Biochemist: Which surface does this 94-residue minibinder cover on its target, a YokE-like PH domain-containing protein from Flavobacteriaceae?

The target sequence is: MKLLQSIDKILASLGNIKAMERTHVDTYTEDLIRNIEGKKIAESKYGQLLVSFQNVSIYKFLNVAILSGSNVKTFNGCSLIFVNNKKETILWSDTKEIESDYSNVSNRWLTKISFVVSEAEEKMIVEQKFDKVFLNYKKKSLPMNKCN

The starting binder is: MRIRLTRRPNLVRLSVSRIPPEDKDELAEAVREALRRIALLLAAESGALVAYNARPEGRRIRGTVFVLTDDPSDRRRADGVVSPEEAEAYAASQ

Structural biologist: It covers several target strands and their loops, including aromatic Tyr59 and Phe61 and acidic Asp94, Glu97, Glu99 and Asp101, and it meets the target's N-terminal stretch. All structures are computed, and every outcome comes from comparing predicted interfaces, not from measurement.

Biochemist: What happens when the binder takes asparagine 10 to glycine together with isoleucine 38 to arginine?

Structural biologist: Predicted affinity rises sharply, making this mutant the current lead on which the next is built. Loop residue Asn10 grazes target Ser57 and Ile58, while Gly10 grazes only Ser57. In the first helix, Ile38 lies against target Ile7 and Ile10, whereas Arg38 meets Leu3. Glycine may ease the turn beside binder Pro9, whose backbone hydrogen-bonds to target Tyr59, but neither substitution can be credited alone.

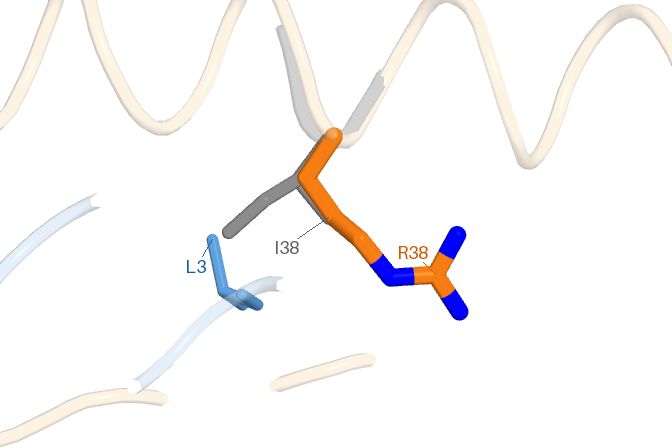
Isoleucine 38 to arginine, with the old side chain gray, the new one orange and target Leu3 blue. Here and below, any dashes link polar atoms that lie close in one sampled model; the text goes by what most predictions agree on, which may be fewer bonds.

Biochemist: And leucine 11 to arginine, in the second strand?

Structural biologist: That is predicted to be strongly deleterious. Leu11 rests on target Tyr59 and Phe61, and the mutant cannot be placed reliably. A charged group probably suits that hydrophobic patch poorly.

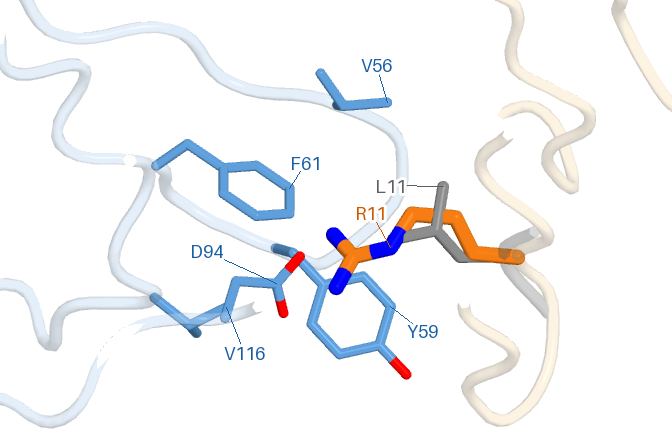
Leucine 11 to arginine, overlaid on the lead's pose near target Tyr59, Phe61 and Asp94.

Biochemist: What about arginine 7 to leucine, in the first strand?

Structural biologist: Predicted affinity falls. Neither side chain touches the target consistently. Elsewhere, binder Leu27 loses target Ile17 and binder Arg77 gains target Val56, but the contacts offer no clear explanation.

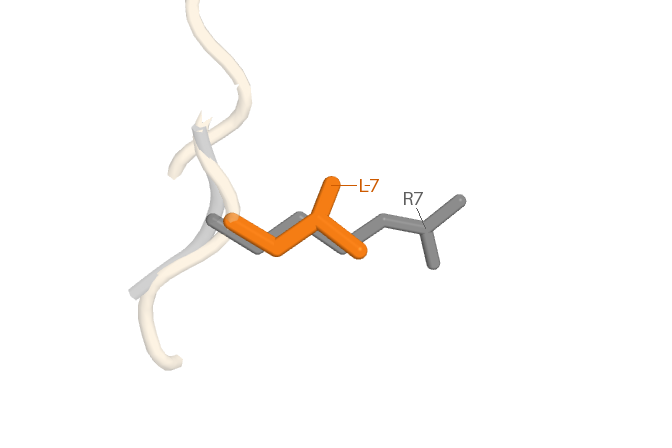
Arginine 7 to leucine, with no target residue close enough to draw.

Biochemist: Next door, how does arginine 8 to isoleucine fare?

Structural biologist: It is predicted to be deleterious. Arg8 lies across target Tyr59 and Val116 and forms a salt bridge with Asp94. Ile8 keeps only the Tyr59 contact, suggesting that this site rewards both reach and positive charge.

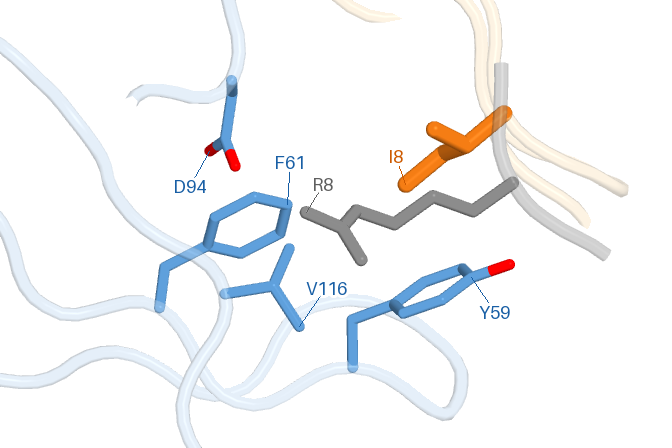
Arginine 8 to isoleucine, with target Tyr59, Phe61, Asp94 and Val116.

Biochemist: Suppose valine 67 to proline is paired with tyrosine 90 to tryptophan?

Structural biologist: Predicted affinity falls steeply, and no dependable binding arrangement emerges. Val67, in the fourth strand, hydrogen-bonds through its backbone to target Ser57, while Tyr90, in the third helix, has no stable target contact. Proline lacks an amide hydrogen and distorts strands, so it is the likelier cause, though the pair leaves that unproven.

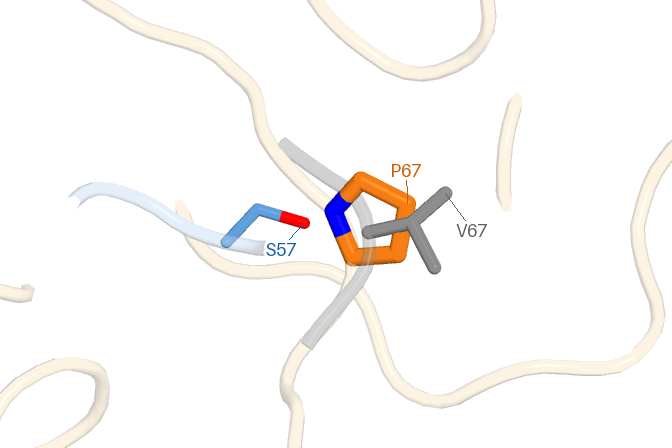
Valine 67 to proline beside target Ser57.

Biochemist: What does arginine 13 to leucine do in the second strand?

Structural biologist: The prediction is neutral, so the current lead keeps Arg13. Both residues press against target Phe61, and leucine replaces the salt bridge to Asp94 with simple packing. Binder Thr6 gains a hydrogen bond to the backbone of target Asp94, which may compensate.

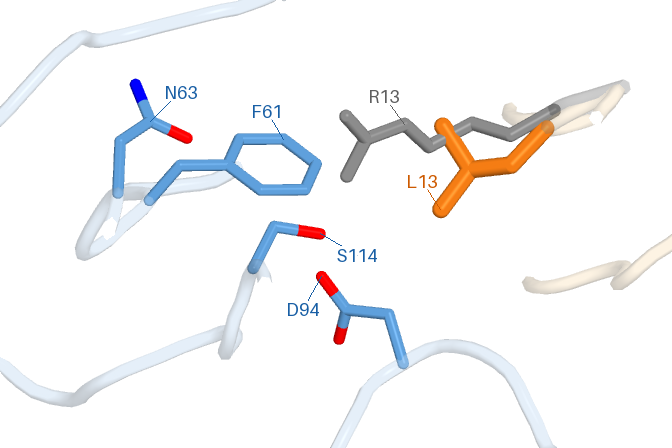
Arginine 13 to leucine among target Phe61, Asn63, Asp94 and Ser114.

Biochemist: And arginine 60 to lysine, in the fourth strand?

Structural biologist: Predicted affinity drops. Arg60 forms a salt bridge with target Asp101, which Lys60 hardly reaches. The charge is unchanged, so arginine's greater length and broad guanidinium group probably matter.

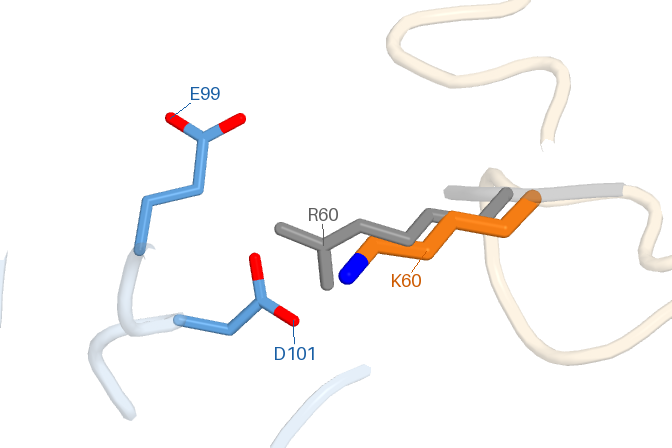
Arginine 60 to lysine, with target Glu99 and Asp101.

Biochemist: How about threonine 6 to arginine plus arginine 7 to valine?

Structural biologist: This first-strand pair is predicted to be highly deleterious. Thr6 sits against target Thr95, whereas Arg6 forms a salt bridge with Asp94 and hydrogen-bonds to its backbone. Position 7 still has no lasting contact. However, the binder shifts: its Ile3 loses target Leu11, and its Asp23 and Leu27 lose target Ile17. Those losses may outweigh the new bonds, and either substitution could be responsible.

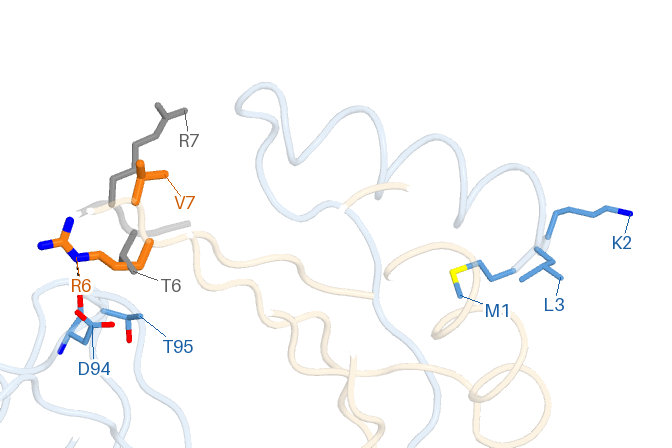
Threonine 6 to arginine and arginine 7 to valine, with target Leu3, Asp94 and Thr95.

Biochemist: In the second helix, what comes of aspartate 74 to leucine?

Structural biologist: A large fall in predicted affinity. Asp74 hydrogen-bonds to the backbone of target Ser57, which a leucine side chain cannot do. Leu74 leans on target Val56 instead, and packing elsewhere against target Ile17, Tyr28 and Gln54 disappears. The polar bond seems to help seat the binder.

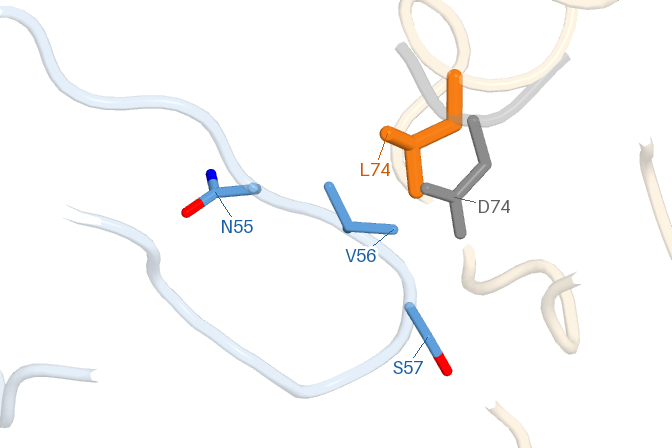
Aspartate 74 to leucine beside target Asn55, Val56 and Ser57.

Biochemist: What of proline 20 to methionine with arginine 60 to histidine?

Structural biologist: Together they are predicted to be severely deleterious. In the current lead, loop residue Pro20 only brushes target Met20, while Arg60 pairs with target Asp101. The mutant's placement is too uncertain to assign contacts. A short, mostly uncharged histidine would plausibly lose that salt bridge, as lysine does, but the methionine may contribute.

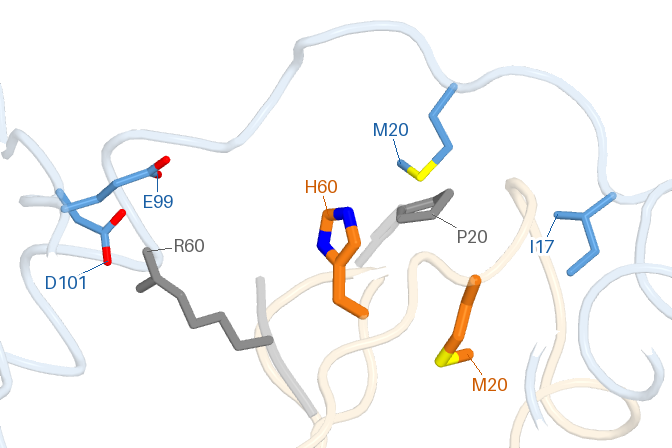
Proline 20 to methionine and arginine 60 to histidine, overlaid on the lead's pose with target Ile17, Met20, Glu99 and Asp101.

Biochemist: And arginine 59 to aspartate, in the loop before the fourth strand?

Structural biologist: Predicted affinity falls a long way, with no convincing complex. Arg59 merely skims target Tyr28, which does not explain so large an effect. Repulsion between the new aspartate and nearby target Asp101 is one possibility.

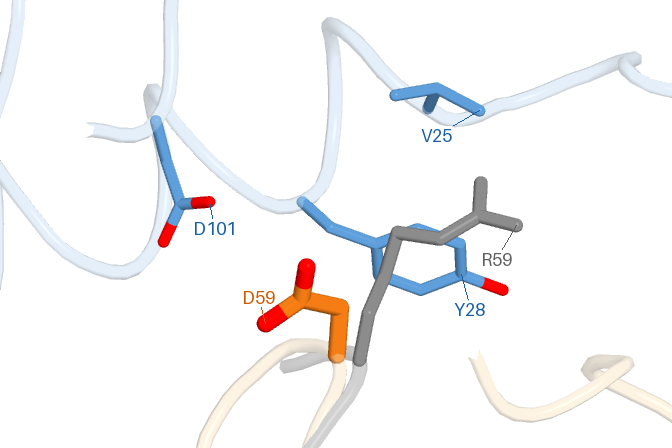
Arginine 59 to aspartate, overlaid on the lead's pose near target Val25, Tyr28 and Asp101.

Biochemist: How does arginine 77 to glutamine compare, in the second helix?

Structural biologist: It is predicted to be beneficial, and this mutant becomes the current lead. Both residues hydrogen-bond to the backbone of target Asn55, but Gln77 also bonds to target Gln54, where Arg77 only packs. The shorter, neutral amide appears to match this polar strand better, even though binder Ile3 loses target Leu11.

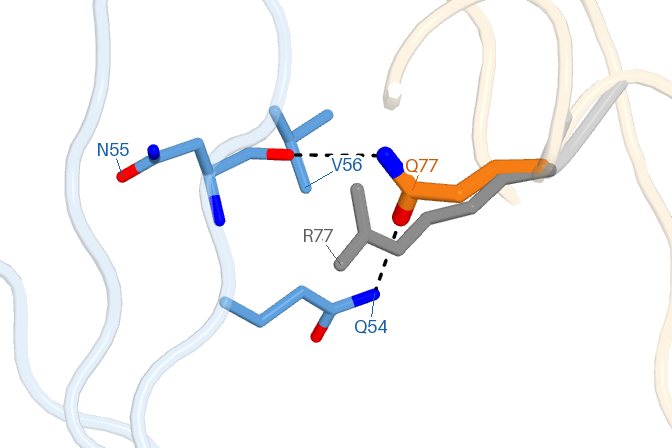
Arginine 77 to glutamine, with target Gln54, Asn55 and Val56.

Biochemist: What happens with leucine 11 to proline?

Structural biologist: Predicted affinity falls heavily. Leu11 covers target Tyr59 and Phe61, whereas the proline mutant finds no trustworthy fit. Proline probably both sacrifices that packing and disturbs the second strand.

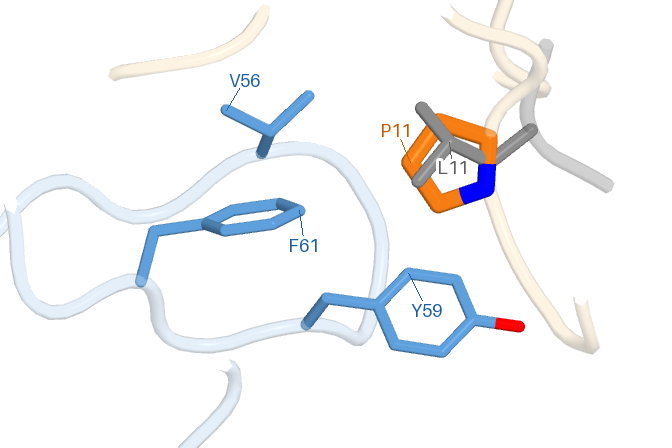
Leucine 11 to proline, overlaid on the lead's pose with target Val56, Tyr59 and Phe61.

Biochemist: And valine 67 to isoleucine?

Structural biologist: That is predicted to be neutral, and Val67 stays. The hydrogen bond to target Ser57 persists. It comes from the binder's backbone, so either strand-favoring side chain can presumably support it.

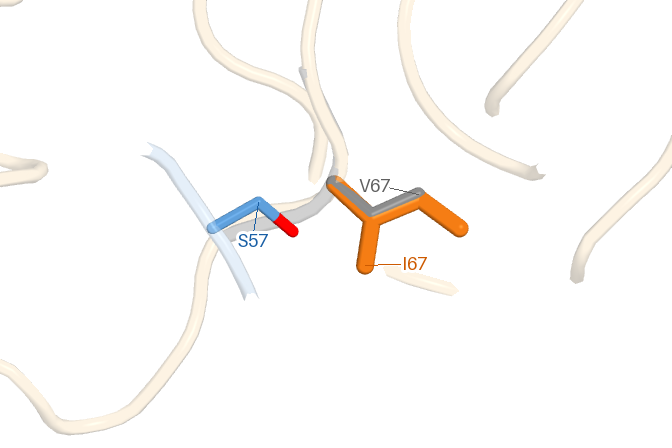
Valine 67 to isoleucine beside target Ser57.

Biochemist: What about proline 20 to asparagine with serine 73 to asparagine?

Structural biologist: Predicted affinity is essentially unchanged, so neither is kept. Pro20 has no persistent contact in the current lead, and Asn20 only grazes target Lys18, Ala19 and Arg22. In the second helix, Asn73 preserves Ser73's hydrogen bond to the backbone of target Asn55, which fits an even exchange.

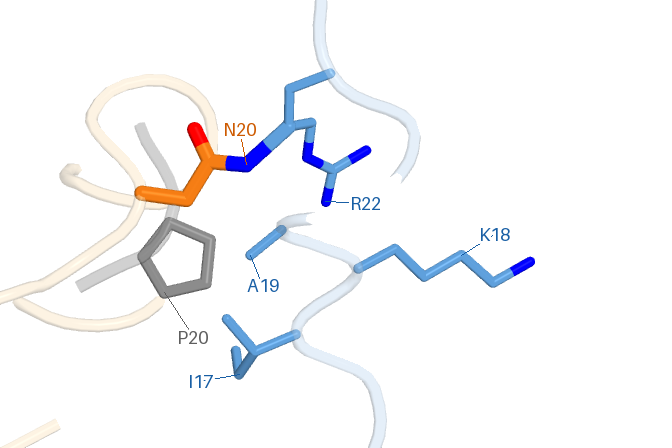
Proline 20 to asparagine near target Ile17, Lys18, Ala19 and Arg22.

Biochemist: Which design ranks highest overall?

Structural biologist: The one combining asparagine 10 to glycine, isoleucine 38 to arginine and arginine 77 to glutamine. Its predicted affinity is far above the starting binder's, and its interface is modelled with confidence.

Its sequence is: MRIRLTRRPGLVRLSVSRIPPEDKDELAEAVREALRRRALLLAAESGALVAYNARPEGRRIRGTVFVLTDDPSDRRQADGVVSPEEAEAYAASQ

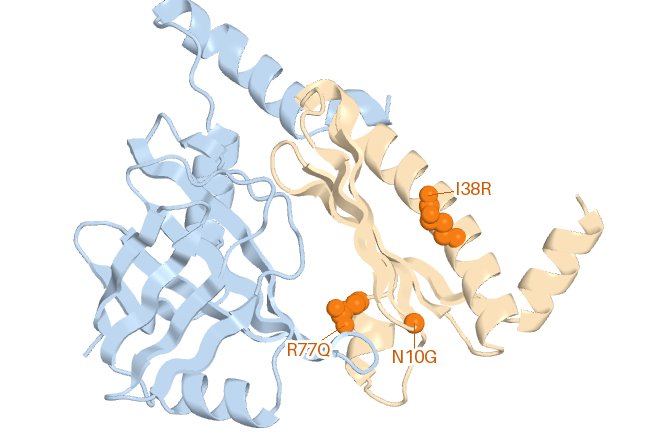
The whole complex, with the target pale blue, the binder pale orange and the substituted side chains as orange spheres.

Biochemist: So what does this target want from a binder?

Structural biologist: The predictions favor hydrophobic Leu11 against target Tyr59 and Phe61, with long, positive side chains facing the target's acids: Arg8 to Asp94, and Arg60 to Glu99 and Asp101. Not every salt bridge is essential, since binder position 13 tolerates leucine.

Along target Gln54 to Ser57, they favor hydrogen bonds, supplied by the backbone of valine or isoleucine at binder position 67, a small polar residue at 73, aspartate at 74 and glutamine at 77. They also favor Gly10 and Arg38 as a pair, and keeping Arg7 and Arg59 despite their sparse contacts.

They argue against proline in the binder's contacting strands, arginine at 11, aspartate at 59, shorter side chains at 8 or 60, and trading the hydrogen bond at 74 for hydrophobic packing.